# Substitutions in an antibody Fv against an Anaerotruncus ferredoxin-domain protein

The surface covered by the binder combined a helical stretch, adjoining strands and cysteine-bearing loops of a (2Fe-2S) ferredoxin domain-containing protein from Anaerotruncus. All structures and binding effects described here came from computation, not from experiment.

Target sequence: MKVLICIGSACHVNGSYRVRERFAELVRQNHLEDRVQLGSSICLGHCDQGVSIQVDGRLITGVTPENAESVFENHILKEAG

Starting heavy and light variable domains: VH: QVQLQQSGPEDVKPGASVKISCKASGYSITSSHAVWNWVKQSPGKGLEWLAHILVSGVSYYNPSLKSRATLTVDKSSSTVYLELRSLTSEDSSVYYCARGDSSTDVRGMDYWGQGTTVTVSS VL: DIVMTQTPSSLPVSLGDQASISCRSSQSVEFDEDNTFLEWYLQKPGQSPKLLIYKASNRLSGVPDRFSGSGSGTDFTLKISRVEAEDLGIYYCFQLLEDPFTFGAGTKLELK

Modelled complex:
């Protein structure tokens, strides 16, 4: 499973580094290092309301540091686990 | 082709407020990729990053501003503003606006205004 | 706050010399292995700062190839292979990984 986090300047203002840090922590806590690969991409679109991410090519928008755990559980853990 | 034109010098007294403008041309100010920054340079000192704002209004301010600053964007005039309140002599500096845009790669501040000198004297 | 430490504070040179400027951050400025949020700026006398290098090693379009950036993690270097008169001024490193974003104190490149 490949998870791309938008690193564009606007997504960075919206907290993309904190989202990445939270996802990395959750990958370790769930022992998913061999199944989930975190990467980055420029310009996934929809940067006006939060961080954009892509999970195996599926776009998820509106990600924040505050909802990152819920997004991980619903879209990453469920499919990887 | 992208140009940032700032308002002229300000001479003010302590306790006053100033509002510095930064007009963009050759670039759409409504770009969702753009980040508008303000940077301070005190006489004989280095650069200090102050704040940034998106066209959406999402912003962050350096705590060194002690909540005395407000950034705004006026889309109709393609202008970004920095308002500084309760000025002291420590605010006497050159203030730069600068743009970051990451539509093709991650960059901090690739276009800069000419700077605006603010002098606070009693 | 991430503290950026530049050395030296002043670097006297002759034209044609190689110059090397160090920047160290108090913590890593890497987003990930491929993306380092470290930049170099030059401010010439009487001018606004100009971006030279982004992502530690990438030259902005129009920046001469005599400028090169290198480093990773917390330790970064800007090199100028043959200093020209137009290269004189103050060089700043800058991290933009975590707010507040922070500059180094600057390195003045000046003639002997």
């Amino acid at each position: 499973m490949k998870v791309l986090i938008c690193i564009g300047s606007a997504c960075h203002v919206n907290g993309s580094y904190r989202v990445r840090e939270r996802f990395a922590e959750l990958v370790r806590q769930n022992h998913l290092e061999d199944r989930v690969q975190l990467g980055s991409s420029i310009c996934l679109g929809h940067c006006d309301q939060g961080v954009s991410i892509q999970v195996d090519g599926r776009l998820i928008t509106g990600v924040t540091p505050e909802n990152a755990e819920s997004v991980f559980e619903n879209h990453i853990l469920k499919e990887a686990g | 082709q992208v140009q940032l034109q700032q308002s002229g010098p300000e001479d003010v007294k302590p306790g006053a407020s100033v509002k510095i403008s930064c007009k963009a041309s050759g670039y759409s100010i409504t770009s969702s990729h753009a980040v508008w920054n303000w940077v301070k340079q005190s006489p004989g000192k280095g650069l200090e990053w102050l704040a940034h704002i998106l066209v959406s209004g999402v912003s962050y301010y350096n705590p060194s501003l002690k909540s005395r600053a407000t950034l705004t964007v006026d889309k109709s005039s393609s202008t970004v503003y920095l308002e500084l309140r309760s000025l002291t002599s420590e605010d006497s500096s050159v203030y730069y606006c600068a743009r970051g845009d990451s539509s093709t790669d991650v960059r901090g501040m690739d276009y800069w205004g000419q700077g605006t000198t603010v002098t606070v004297s009693s | 706050d991430i503290v950026m430490t530049q050395t030296p504070s002043s670097l006297p040179v002759s034209l044609g010399d190689q110059a090397s400027i160090s920047c160290r951050s108090s913590q890593s400025v890497e987003f990930d292995e491929d993306n380092t949020f470290l930049e170099w700026y030059l401010q010439k006398p009487g001018q606004s700062p100009k971006l030279l290098i982004y992502k530690a090693s990438n030259r902005l379009s129009g920046v001469p190839d005599r400028f090169s950036g290198s480093g990773s993690g917390t330790d970064f270097t800007l090199k100028i292979s043959r200093v020209e008169a137009e290269d004189l001024g103050i060089y700043y490193c800058f991290q933009l990984l975590e707010d507040p974003f922070t500059f180094g104190a600057g390195t003045k490149l000046e003639l002997k």

Numbering is sequential along each chain. Initially, the heavy chain lay mainly over target Gly8, Ser9, Ala10, Val13, Ile42 and Cys43, and the light chain over target His12, Ser16, Tyr17, Arg20 and Ser40; both touched target Ile7. Each step modified, and was compared with, the best design so far, termed the reference.

## 1. Light F31I

In terms of predicted binding to the target, light F31I made the binder far inferior to the reference. In CDR-L1, Phe31 had packed against target Ile7, Ser16, Tyr17 and Arg20, its backbone hydrogen-bonding to Arg20. The variant could not be placed reliably, suggesting that branched isoleucine could not replace the broad ring.

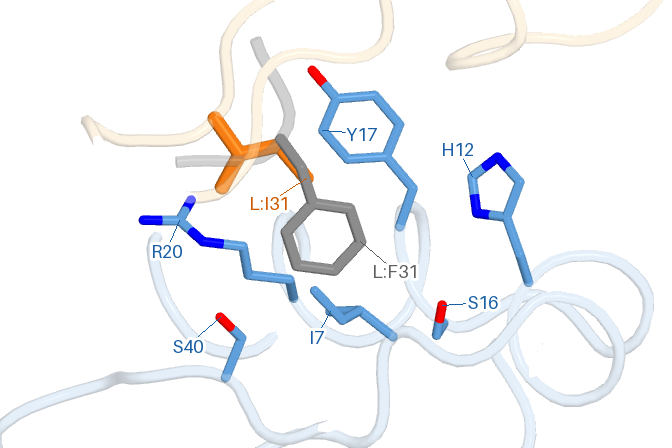
Light F31I overlaid on the reference pose near target Ile7, Ser16, Tyr17 and Arg20, with the old side chain gray, the new one orange and target residues blue. The close-ups each come from a single predicted structure, whose polar contacts are dashed; the description keeps to bonds found in a majority of the models.

## 2. Heavy S102D and light F101K

Heavy S102D with light F101K was likely a wash. In CDR-H3, Asp102 gave up serine's hydrogen bond to the target Ser9 side chain but bonded to the backbones of both Ser9 and Ala10. In CDR-L3, Lys101 lost phenylalanine's faint contact with target His12. Neither was retained.

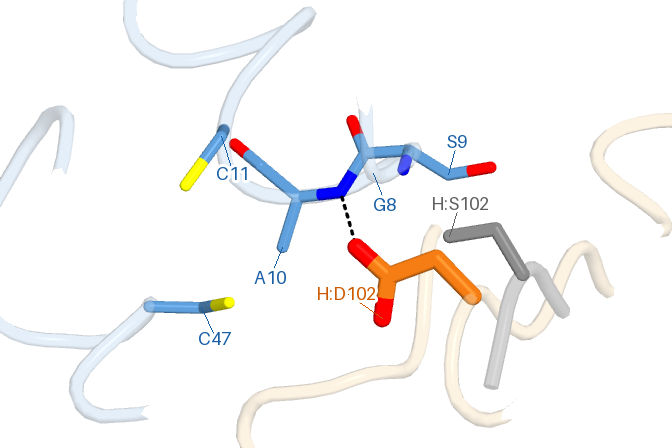
Heavy S102D beside target Gly8, Ser9 and Ala10.

## 3. Light F101W

Carrying light F101W, the Fv was predicted to be a stronger binder than the reference. Phenylalanine had only grazed target His12, whereas tryptophan packed against target Val13. The larger ring plausibly buried more of that hydrophobic side chain. This variant became the reference.

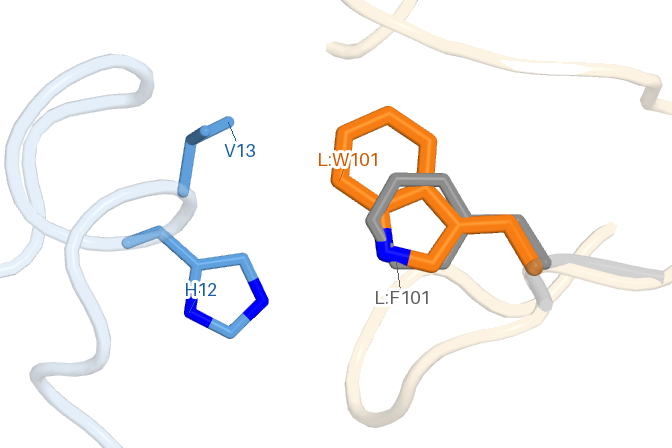
Light F101W with target His12 and Val13.

## 4. Heavy V58T/S103R

For modelled target binding, heavy V58T/S103R made the design superior to the reference. Thr58 in CDR-H2 brushed target Val13 and Asn14 as valine had, while Arg103 in CDR-H3 lost serine's marginal contact with target Ile42. These contacts did not explain the gain, and neither substitution was tested alone. Both were carried forward.

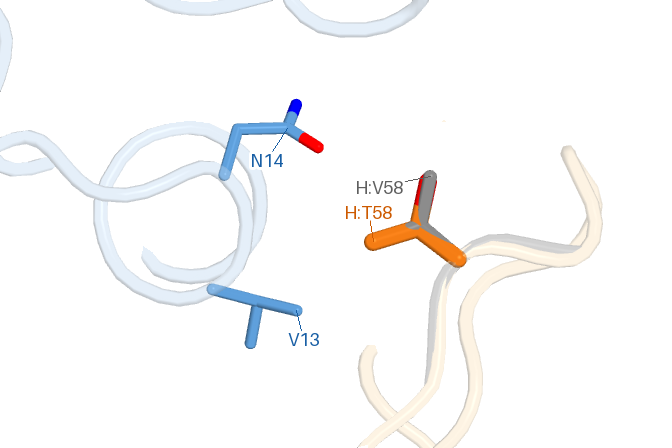
Heavy V58T near target Val13 and Asn14.

## 5. Light D32G

Light D32G was likely a major setback. Asp32 in CDR-L1 had hydrogen-bonded to target Ser40, and the variant yielded no dependable binding geometry. Glycine removed the carboxylate and may also have loosened the loop bearing light Phe31.

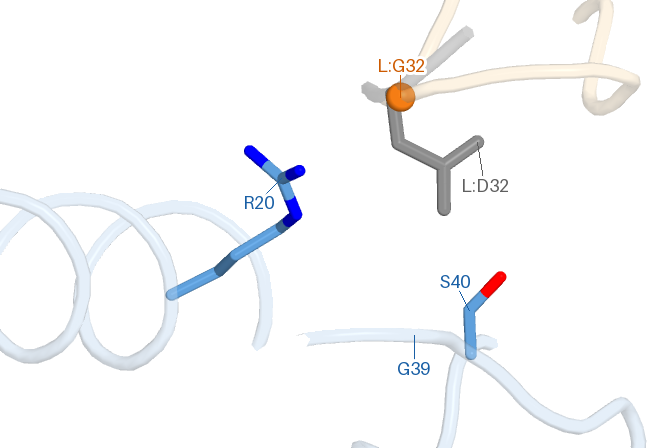
Light D32G near target Arg20, Gly39 and Ser40.

## 6. Heavy S32N

With heavy S32N, the Fv was expected to bind no differently from the reference. Ser32 in CDR-H1 had skimmed target Ala10 and Asp48. Asparagine packed against Asp48, and the heavy Arg107 backbone regained a hydrogen bond to target Ser9. These additions apparently mattered little, and the reference stood.

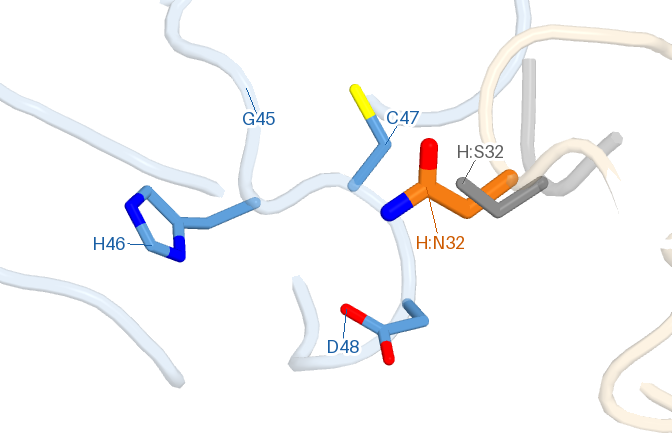
Heavy S32N beside target Cys47 and Asp48.

## 7. Light W101F

In terms of computed binding, the reversion light W101F left the design inferior to the reference. Phenylalanine packed against target His12 instead of Val13. Heavy Thr58 picked up Val13, but heavy Val106 left target Ile7 and heavy Ser102 lost its bond to the target Ser9 backbone. The result supported the preference for tryptophan in step 3.

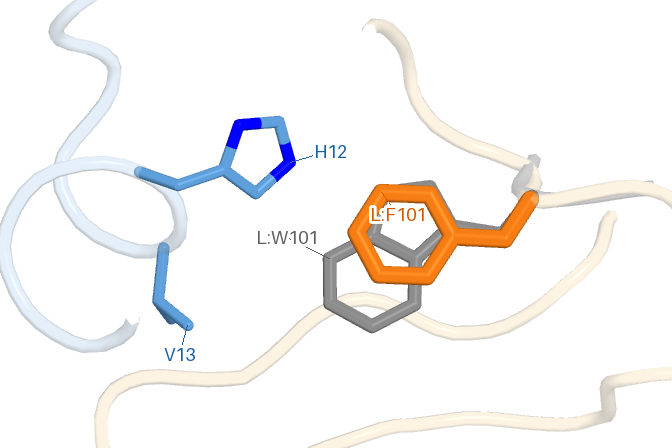
Light W101F with target His12 and Val13.

## 8. Light F31T

Light F31T was likely a severe setback. As with isoleucine, no trustworthy placement emerged. Small, polar threonine presumably could not span the surface that phenylalanine had covered between target Ile7 and Tyr17.

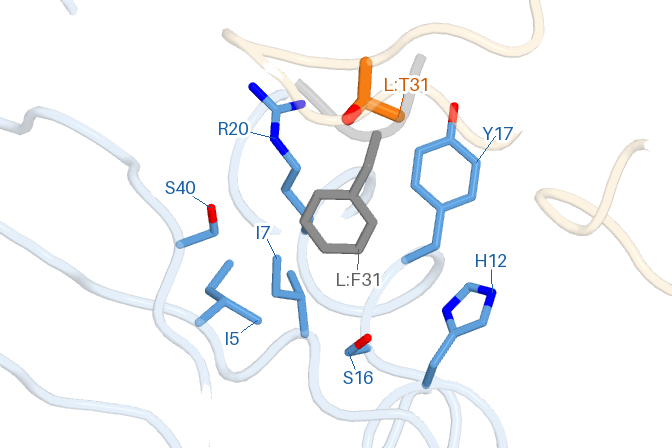
Light F31T overlaid on the reference pose near target Ile7, Ser16, Tyr17 and Arg20.

## 9. Heavy L54G and light F31L

Carrying heavy L54G and light F31L, the Fv was predicted to be a much weaker binder than the reference. In CDR-H2, Leu54 had packed against target Ala10 and Val13; glycine scarcely reached Val13. Light Leu31 still touched target Ile7, Tyr17 and Arg20 but lost Ser16 and the backbone bond to Arg20. Light Asn35 also lost its bond to target Ser40. Either substitution could have been responsible.

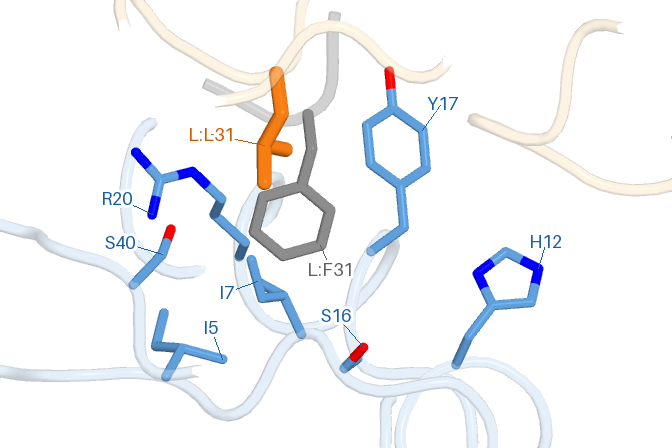
Light F31L among target Ile7, Ser16, Tyr17 and Arg20.

## 10. Light L97Y

In modelled binding to the target, light L97Y was far inferior to the reference. Like leucine, Tyr97 in CDR-L3 packed against target Tyr17 and hydrogen-bonded through its backbone to target His12. Heavy Arg107 replaced heavy Val106 against target Ile7. The bulkier ring may have shifted the fit, but the contacts did not account for so large a loss.

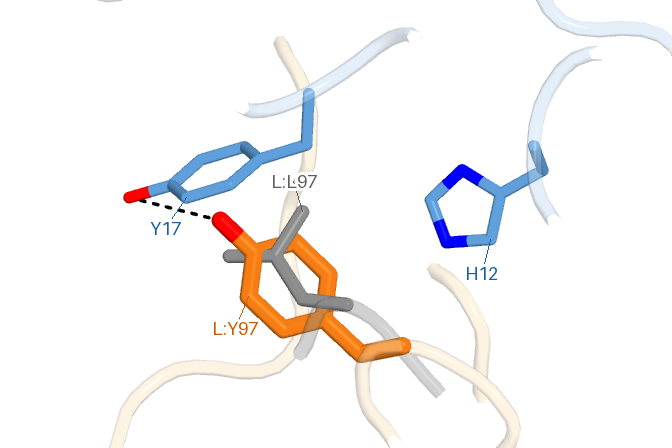
Light L97Y with target His12 and Tyr17.

## 11. Heavy S32G/R107L

Heavy S32G/R107L likely made no difference. Gly32 stayed marginal, near target Ala10 and Cys47. In CDR-H3, Arg107 had only grazed target Ser9, whereas Leu107 bonded to it through the backbone, which requires no particular side chain. Heavy Ser102 gained a backbone bond to target Cys43, while heavy Val106 left target Ile7. The pair was not kept.

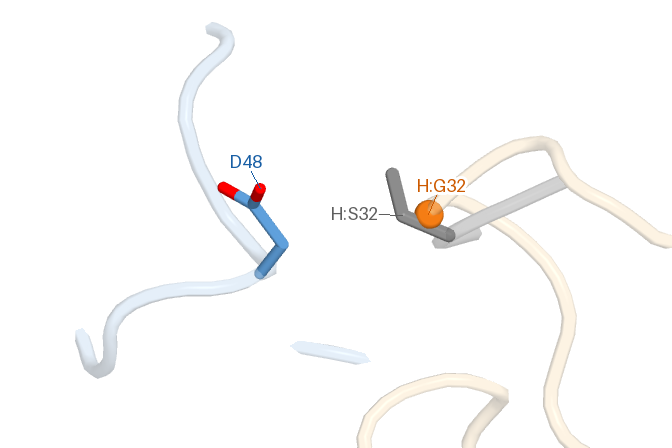
Heavy S32G near target Asp48.

## 12. Heavy S56K and light W101F

With heavy S56K and light W101F, the Fv was predicted to bind more weakly than the reference. In CDR-H2, Lys56 packed against target Asp48 and hydrogen-bonded to its backbone, where serine had made little contact. Light Phe101 again traded target Val13 for His12. Given step 7, the reversion plausibly explained the loss, which lysine did not offset.

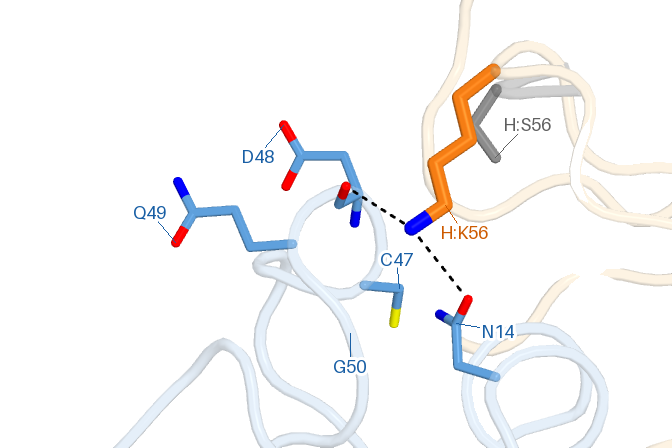
Heavy S56K beside target Cys47, Asp48 and Gln49.

## 13. Heavy D105S

For predicted binding to the target, heavy D105S made the design superior to the reference. Aspartate had lightly touched target Ile42, and serine only brushed target Ile7 and Ser9, but the surrounding CDR-H3 contacts changed. Heavy Ser102 exchanged its packing and a side-chain bond for a backbone-to-backbone bond with target Ser9. Heavy Arg103 bonded likewise to target Cys43, and heavy Thr104 packed against target Ile42. Removing a charge beside hydrophobic Ile42 may have let the loop settle. This variant became the reference.

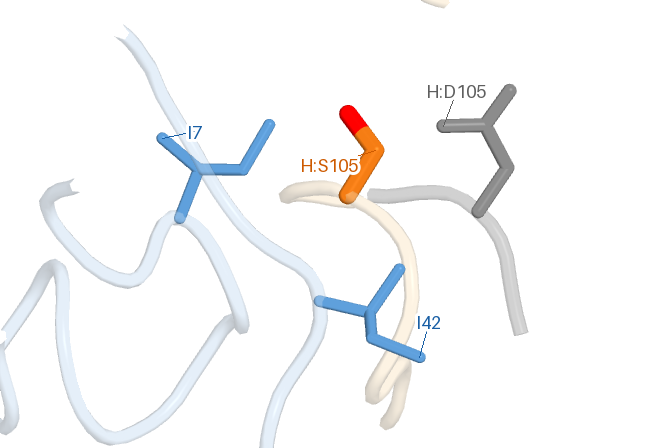
Heavy D105S near target Ile7 and Ile42.

## 14. Heavy A34L

Heavy A34L was likely a setback. Neither residue at this CDR-H1 position held any lasting contact with the target. However, heavy Ser102 and Arg103 lost their backbone bonds to target Ser9 and Cys43, respectively, suggesting that the added bulk disturbed CDR-H3 indirectly.

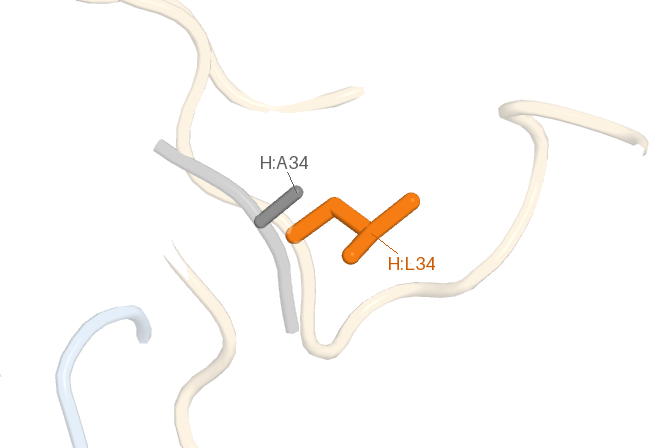
Heavy A34L, with no target residue near enough to be drawn.

## 15. Heavy R107Y

Carrying heavy R107Y, the Fv was expected to be a weaker binder than the reference. Arginine's backbone had bonded to target Ser9; tyrosine instead packed against target Ile7 and Gly8 and bonded to the Ile7 backbone. The backbone-to-backbone bonds and Ile42 packing gained in step 13 disappeared, so the ring's contacts seemingly came at the expense of the loop's fit.

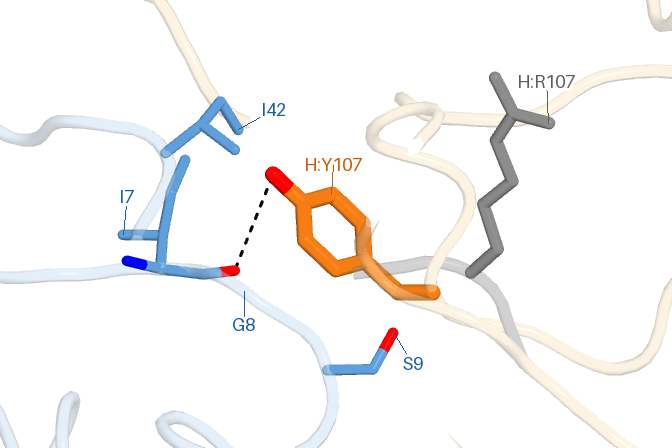
Heavy R107Y among target Ile7, Gly8, Ser9 and Ile42.

## 16. Light E30L

In predicted binding, light E30L was on par with the reference. Glutamate and leucine alike only skirted target Tyr17, suggesting that charge mattered little at this CDR-L1 position. It was not retained.

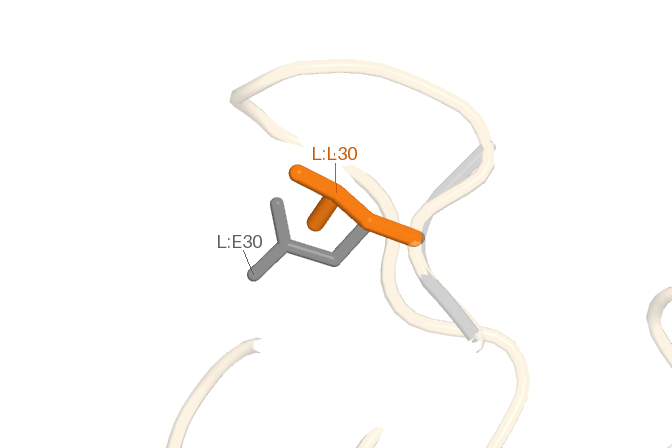
Light E30L, with no target residue within drawing range.

## Final design and preferences of the target

The best design was that of step 13, combining heavy V58T/S103R/D105S with light F101W. It was predicted to bind far better than the starting Fv, with moderate confidence in the modelled interface.

Final sequences: VH: QVQLQQSGPEDVKPGASVKISCKASGYSITSSHAVWNWVKQSPGKGLEWLAHILVSGTSYYNPSLKSRATLTVDKSSSTVYLELRSLTSEDSSVYYCARGDSRTSVRGMDYWGQGTTVTVSS VL: DIVMTQTPSSLPVSLGDQASISCRSSQSVEFDEDNTFLEWYLQKPGQSPKLLIYKASNRLSGVPDRFSGSGSGTDFTLKISRVEAEDLGIYYCFQLLEDPWTFGAGTKLELK

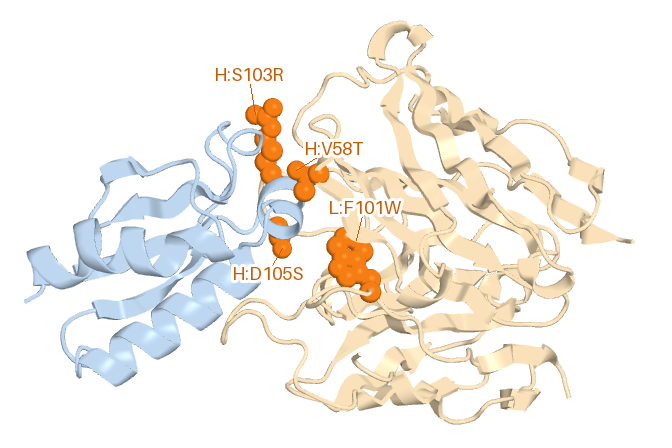
The final complex, with the target pale blue, the binder pale orange and side chains differing from the start shown as orange spheres.

The predictions favored phenylalanine at light 31 across target Ile7, Ser16, Tyr17 and Arg20, with polar light Asp32 and Asn35 bonding to target Ser40. Leucine suited light 97, against target Tyr17. Target Val13 was best covered by tryptophan at light 101, alongside heavy Val35, His52 and Leu54. In CDR-H3, small, uncharged serine at heavy 105 accompanied backbone bonds to target Ile7, Ser9 and Cys43. Added contacts with target Asp48 brought no evident benefit.

The predictions disfavored smaller, nonaromatic residues at light 31, glycine at light 32, tyrosine at light 97 or heavy 107, and extra bulk at heavy 34.